# Substitutions in a nanobody designed against a MarR family protein

The target was a MarR family protein: MECSMTKVEIELFMREFADDYESKEMLRLLGRHPYCRFNLQALADSLGMKPKDLGRTINRLQEKGLVRTFESKDKALYALTENEAWRDLITKTAALDYRQMANLESVP

The starting nanobody (VHH), numbered sequentially along its chain, was: QLQLVESGGGLVQAGGSMRLSCAASGSITGYVMGWHRQAPGKQRELVAAILGTATYYDDSVKGRFTISRDNTKNTVYLQMNSLKVEDTAVYYCARYVNGDPDLNYWGQGTQVTVSS

Modelled complex:
Amino acid sequence: MECSMTKVEIELFMREFADDYESKEMLRLLGRHPYCRFNLQALADSLGMKPKDLGRTINRLQEKGLVRTFESKDKALYALTENEAWRDLITKTAALDYRQMANLESVP
Amino acid sequence: QLQLVESGGGLVQAGGSMRLSCAASGSITGYVMGWHRQAPGKQRELVAAILGTATYYDDSVKGRFTISRDNTKNTVYLQMNSLKVEDTAVYYCARYVNGDPDLNYWGQGTQVTVSS
């Protein structure tokens, strides 16, 4: 029972929020660092992408309420939403690929 | 403490329709919401679940039941069509956390009785 309900929860989350590679990886990054604020270059570096390639993903996740933006004088900073429901789900999902990717996480 | 209150249950003839509602005392946004049912002498089973627009249905109810939600009212619905005697059960609304039943919030349940 516990395993099948957890599987259903993950499947629903993936269908709703992480339907493409970039969205999945950005949410995983933010879920593993729920108190960090990233500038665009830091997001790009962490994801192995160019800053120009992240705009659509950032906009989509902002529209869904999963990413928030802070205005600084010169640059925007991006962080995980403060909504407790979304934070809980996103941090849990960022951890739940562990067993399916255990060999990747165990590689030094 | 989040409270979940089901309503809409009752007696209906086989082939009929019924709509259940589950009103939450707090936000349901970002949580998987679902309906379970428990017939006398049987284990509680998942019927349907929803997160955002994504939905899940048990095979026994696919095509007959529709789960939906209204986040502005913090309410989840279960539309049940083409009801069968086998659908007779107490229906429970739940808000899930990480697939751990001990952390989920449950309503008190509403009885659905389908007569032939």

All structures and outcomes here came from computational predictions, and none was measured.

## 1. Ala54Tyr

Modeling suggested that, with Ala54Tyr, the nanobody lost affinity for the target. Ala54, in CDR2, had rested against target Leu12, whereas the tyrosine variant could not be placed reliably. The ring may have been too large for the space. The starting sequence remained the baseline, meaning the best design so far and the parent of the next variant.

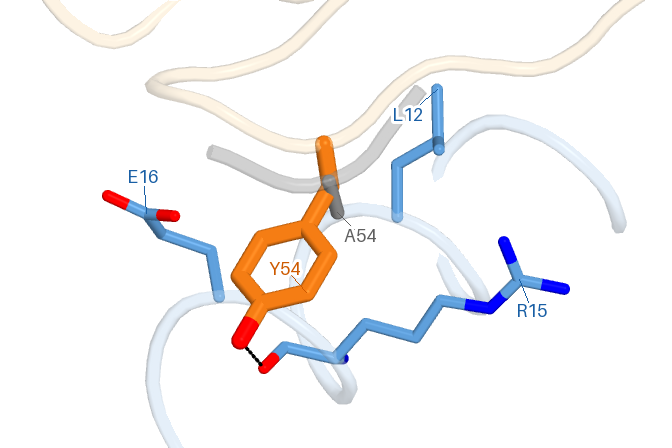
Ala54Tyr, with the old side chain in gray, the new one in orange, and target Leu12, Arg15 and Glu16 in blue. In every panel, a dashed line is a polar contact in that particular model; some don't hold up in repeat predictions, and the text doesn't count them.

## 2. Leu51Ile

The Leu51Ile variant showed poorer predicted binding and was dropped. Leu51 of CDR2 had nestled among target Leu12, Phe13, Phe17, Trp86 and Leu89, and with isoleucine no dependable complex emerged. Isoleucine is similarly hydrophobic but branches nearer the backbone, so this patch probably selected for shape as well.

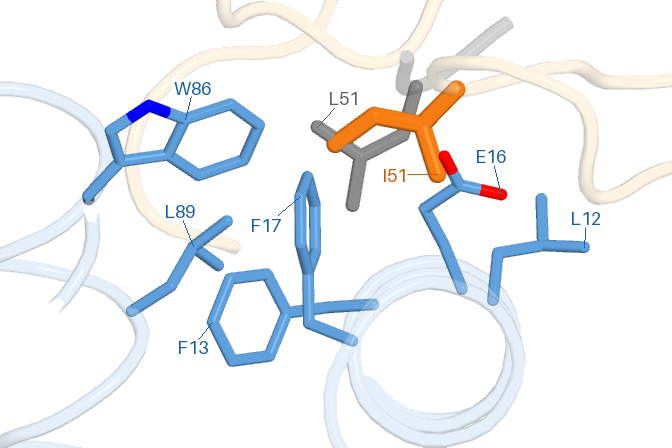
Leu51Ile beside target Leu12, Phe13, Phe17, Trp86 and Leu89.

## 3. Thr55Leu

The model estimated that Thr55Leu left binding about the same, so threonine stayed. Both residues at this CDR2 position hydrogen-bonded to target Arg15 through their backbone, which plausibly explains why the side chain mattered little.

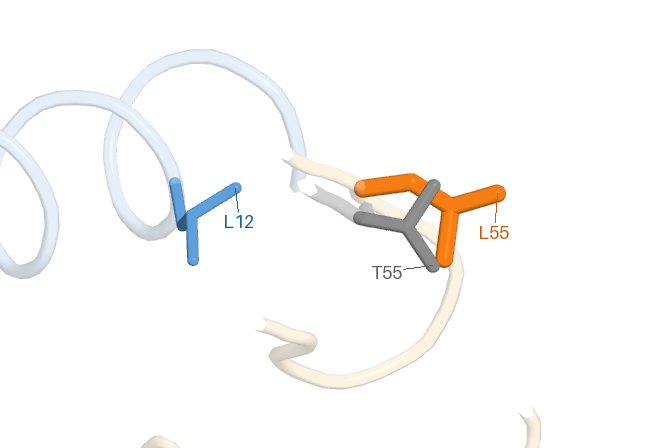
Thr55Leu shown with target Leu12.

## 4. Thr29Ser/Tyr96Leu

For Thr29Ser/Tyr96Leu, predicted binding was roughly preserved, and the baseline stood. In CDR1, serine gave up threonine's contact with target Trp86. In CDR3, Tyr96 had lain against target Met5 and Glu9, while leucine only grazed Glu9. Binder Asn98 also lost its packing against target Lys92. These losses did not explain the level outcome, unless the contacts contributed little.

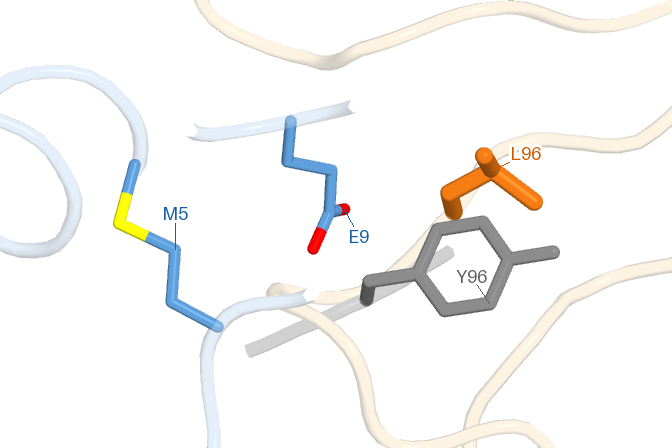
Tyr96Leu with target Met5 and Glu9.

## 5. Ile50Arg/Leu51Tyr/Tyr96Val

I'd call Ile50Arg/Leu51Tyr/Tyr96Val a heavy loser in predicted binding, and it was discarded. No trustworthy pose was found. Arginine put a charge where CDR2's Ile50 had brushed target Leu12, tyrosine brought a bulky, hydroxyl-bearing ring to Leu51's hydrophobic patch, and valine removed the ring beside target Met5 and Glu9. Variant 2 made position 51 a suspect, but any of the three could have contributed.

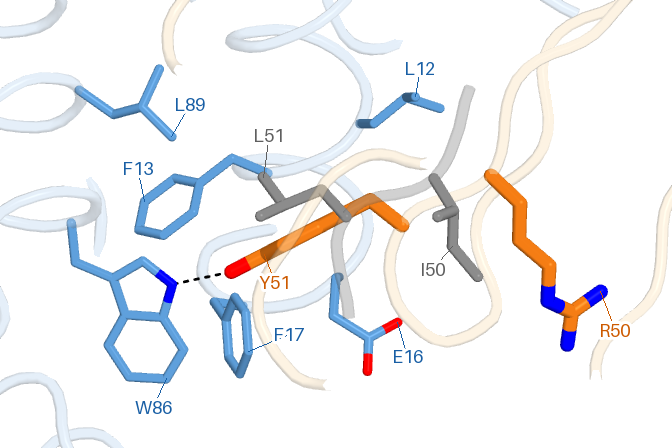
Leu51Tyr and Ile50Arg near target Leu12, Phe13, Trp86 and Leu89.

## 6. Tyr56Arg

Modeling suggested that Tyr56Arg raised affinity, and this variant became the baseline. Arginine at this CDR2 position kept tyrosine's contact with target Val8 and added a salt bridge to target Glu11. Its long hydrocarbon stem and charged tip suit a hydrophobic residue neighboring an acid. That pairing apparently outweighed the packing lost between binder Leu46 and target Met5, and between binder Asn98 and target Lys92.

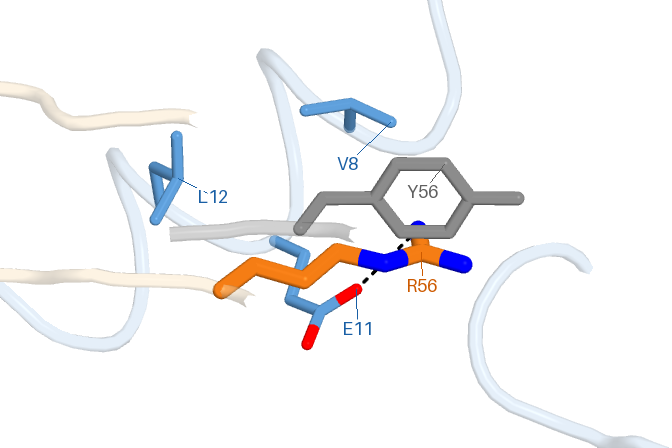
Tyr56Arg alongside target Val8, Glu11 and Leu12.

## 7. Thr29Ile/Val32Met/Gly99Phe

The Thr29Ile/Val32Met/Gly99Phe variant showed better predicted binding, and all three substitutions were carried forward. In CDR1, Ile29 stayed against target Trp86, and Met32 reached target Val8 as well as Glu9 and Leu12. Gly99 of CDR3 had only skimmed the surface in the baseline, whereas phenylalanine lay against target Thr6, Glu9, Ile10, Leu89, Lys92 and Thr93, with a backbone hydrogen bond to Glu9.

Elsewhere, binder Leu46 regained target Met5 and binder Asn98 hydrogen-bonded to target Asp88, while binder Ala54 and Tyr96 lost packing against target Arg15 and Glu9, respectively. Filling the space between the target's helices looked helpful, though this variant alone could not assign credit.

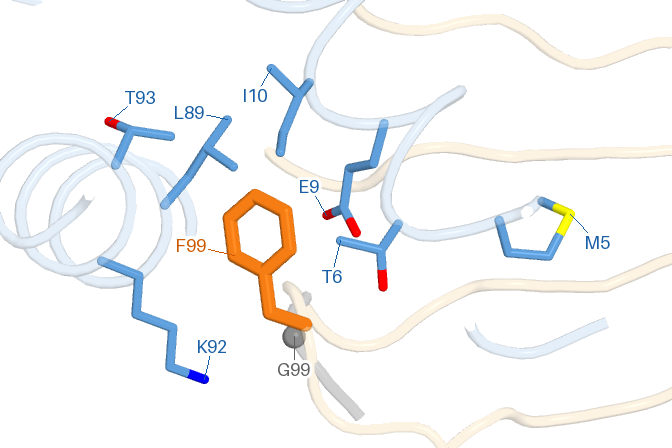
Gly99Phe among target Thr6, Glu9, Ile10, Leu89, Lys92 and Thr93.

## 8. Arg56Tyr

The model estimated that reverting with Arg56Tyr diminished binding, so arginine stayed. Tyrosine touched target Val8 and Leu12 but could not form the Glu11 salt bridge, and binder Met32 slipped off target Val8. Mirroring variant 6, this suggested that the charge pair was worth more than extra hydrophobic contact.

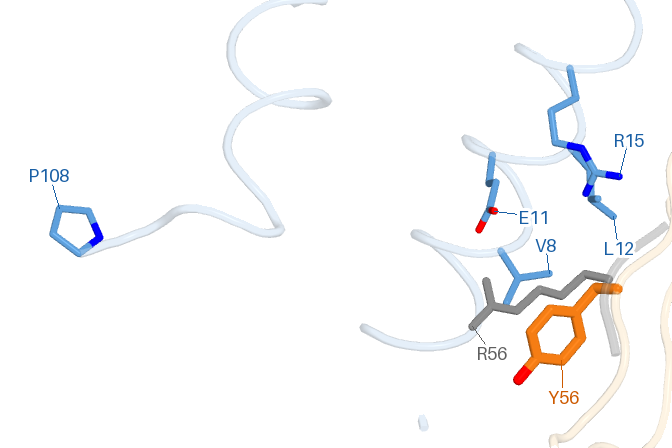
Arg56Tyr with target Val8, Glu11, Leu12 and Arg15.

## 9. Gly30Asn/Ala49Leu/Ile50Leu

With Gly30Asn/Ala49Leu/Ile50Leu, predicted binding fell sharply, and the baseline was unchanged. Gly30 of CDR1 had lightly touched target Ala85, Trp86 and Leu89. In CDR2, Ala49 had just reached target Val8 and Leu12, and Ile50 only Leu12. The variant had no reliable pose. Larger side chains at 30 and 49 might have crowded the interface or distorted the loops, but the cause remained unresolved.

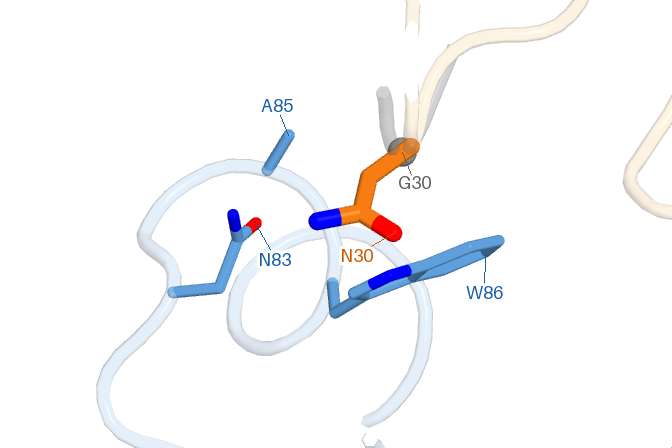
Gly30Asn, laid onto the earlier design's pose, near target Asn83, Ala85 and Trp86.

## 10. Ile29Leu/Arg56Ser/Asn98Arg

I'd rate Ile29Leu/Arg56Ser/Asn98Arg a major loss for modeled binding, and it was not kept. Leu29 left target Trp86 and only grazed Asn83, while Ser56 traded target Val8 and the Glu11 salt bridge for Leu12. Asn98 of CDR3 had hydrogen-bonded to the target's Ala85 backbone, Asp88 and Lys92, and touched Leu89. Arginine merely leaned on Asp88, so a nearby acid did not guarantee a salt bridge. Binder Phe99 also lost target Thr93. The damage may well have been shared.

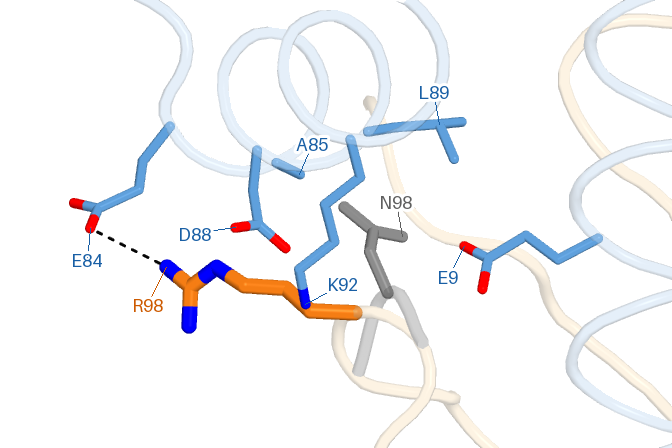
Asn98Arg beside target Ala85, Asp88, Leu89 and Lys92.

## 11. Leu51Asn

Modeling suggested that Leu51Asn cost the nanobody a great deal of affinity, so leucine remained. It had been sitting against target Leu12, Phe13, Trp86 and Leu89, and the variant yielded no convincing complex. Asparagine branches like leucine, but its polar amide was probably a poor match for this oily patch.

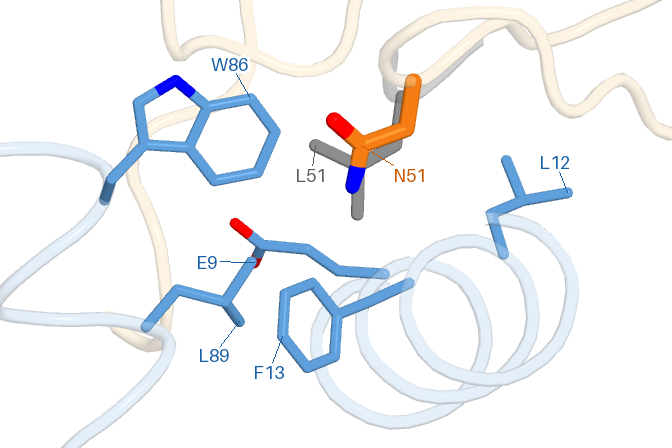
Leu51Asn among target Leu12, Phe13, Trp86 and Leu89.

## 12. Arg56Tyr/Phe99Gly

The Arg56Tyr/Phe99Gly variant showed far poorer predicted binding and was set aside. Tyr56 again lacked the salt bridge to target Glu11. Gly99 kept the backbone hydrogen bond to target Glu9 but none of the ring's packing. Binder Ile29 lost target Trp86, although binder Asn98 gained packing against target Asp88. The drop exceeded that from Arg56Tyr alone, suggesting that the side chain at 99 mattered in its own right.

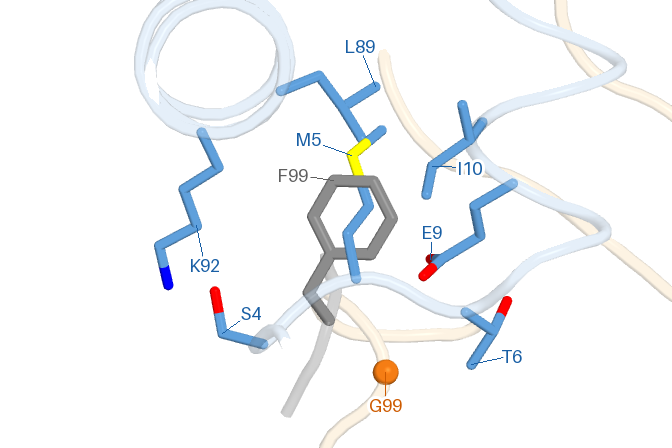
Phe99Gly with target Thr6, Glu9, Ile10, Leu89 and Lys92.

## 13. Thr53Ala/Phe99Ile

The model estimated that Thr53Ala/Phe99Ile boosted binding, making it the new baseline. In CDR2, Ala53 kept the backbone hydrogen bond to target Glu16 and lost the side-chain one. Ile99 retained its backbone bond to target Glu9 and packing against Glu9, Ile10, Leu89 and Lys92, but no longer reached Thr6 or Thr93. Hydrogen bonds from binder Ala54 to target Glu16 and binder Asn98 to target Asp88 also disappeared.

These contacts did not explain the gain. Isoleucine may have fitted more comfortably, but neither substitution was tested alone.

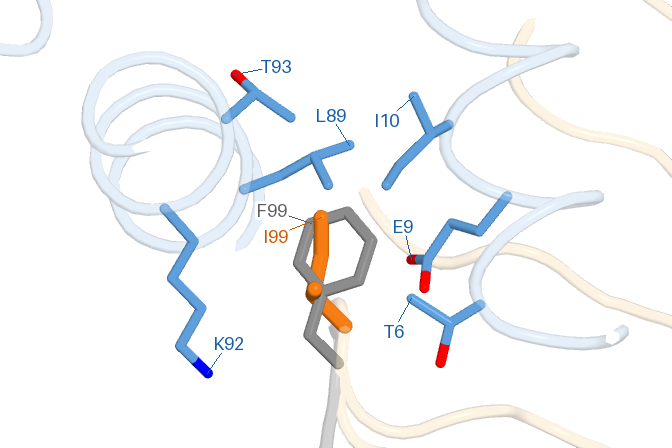
Phe99Ile near target Glu9, Ile10, Leu89 and Lys92.

## 14. Met32Leu/Asn98Trp

For Met32Leu/Asn98Trp, computed binding was greatly diminished, and the baseline held. Met32 had contacted target Val8 and Glu9, while Asn98 had hydrogen-bonded to target Ala85 and Lys92 and touched Leu89. Without a credible pose, I could only guess that tryptophan was too bulky or that branched leucine fitted less well than flexible methionine.

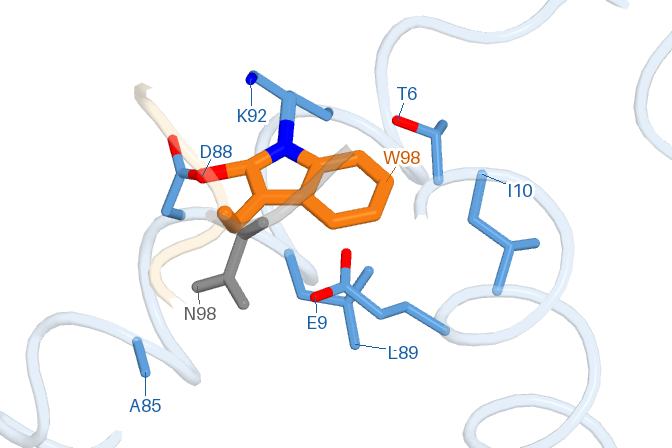
Asn98Trp alongside target Ala85, Asp88, Leu89 and Lys92.

## 15. Arg56His/Asp100Glu

I'd call Arg56His/Asp100Glu a loser on predicted binding, and it went no further. Histidine, shorter than arginine and mostly uncharged, contacted target Val8 and Leu12 without bridging to Glu11. CDR3 position 100 only exchanged a glancing contact with target Thr6 for one with Lys92. The missing salt bridge seemed the likelier cause, in line with variant 8.

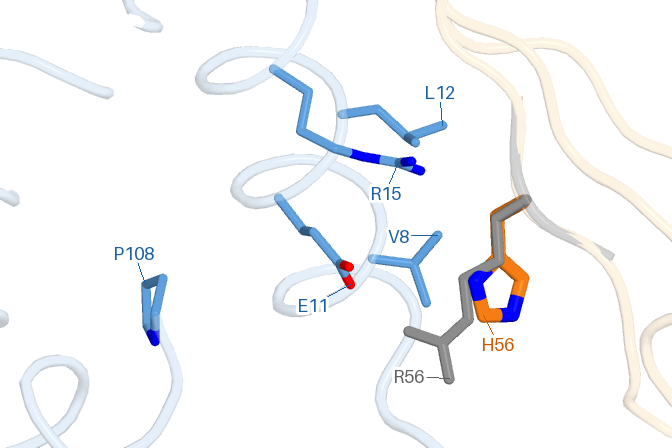
Arg56His with target Val8, Glu11, Leu12 and Arg15.

## 16. Ala53Gln/Arg56Met

Modeling suggested that affinity dropped steeply with Ala53Gln/Arg56Met, which was rejected. Its position on the target was uncertain. Methionine could mimic arginine's stem against target Val8 but had no charge for Glu11, and glutamine may have disturbed the backbone bond from position 53 to target Glu16. The two effects could not be separated.

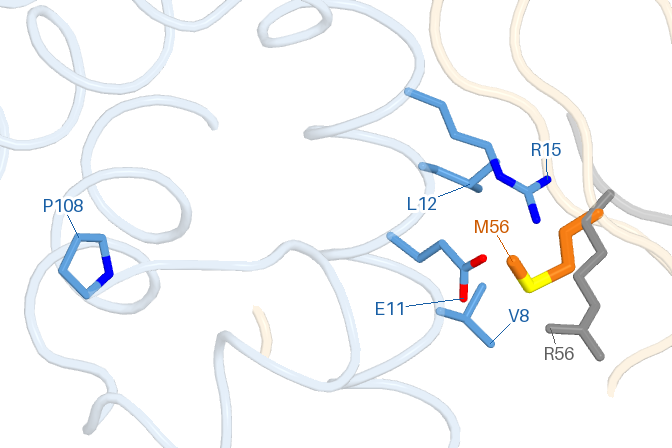
Arg56Met beside target Val8, Glu11, Leu12 and Arg15.

## The final design and what the predictions favored

The best design overall was variant 13: QLQLVESGGGLVQAGGSMRLSCAASGSIIGYMMGWHRQAPGKQRELVAAILGAATRYDDSVKGRFTISRDNTKNTVYLQMNSLKVEDTAVYYCARYVNIDPDLNYWGQGTQVTVSS

It carried Thr29Ile/Val32Met/Thr53Ala/Tyr56Arg/Gly99Ile and was predicted to bind far better than the starting nanobody, with moderate confidence in the modeled interface.

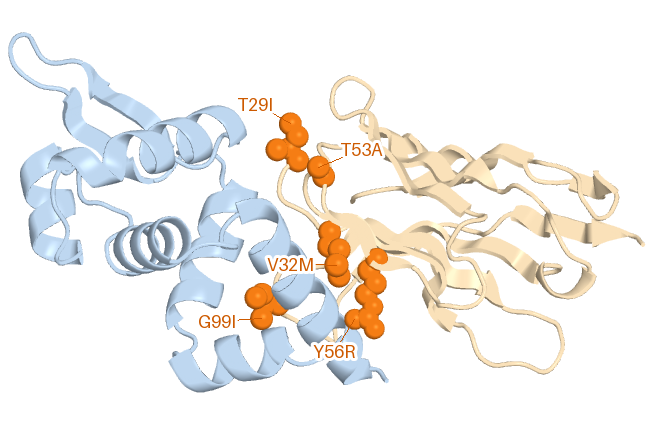
The final complex, with the target in pale blue, the binder in pale orange, and side chains that differ from the start as orange spheres.

The predictions favored three main binder anchors. Position 51 did best with leucine against target Leu12, Phe13, Trp86 and Leu89. Position 56 did best with arginine, lying on target Val8 and pairing with Glu11. Position 99 favored a sizable hydrophobic residue, isoleucine or phenylalanine, between target Glu9, Ile10, Leu89 and Lys92.

Around these, the best model kept backbone hydrogen bonds from binder 53, 55 and 99 to target Glu16, Arg15 and Glu9, respectively. It also had a compact, polar Asn98 bonded to target Ala85 and Lys92, and hydrophobic Ile29 and Met32 in CDR1. Binder positions 55 and 96 tolerated leucine.

The predictions argued against isoleucine or a polar residue at 51, losing the positive charge at 56, glycine at 99 and tyrosine at 54. Larger residues at 30, 49, 53 and 98 also looked risky, although they were only tried alongside other substitutions.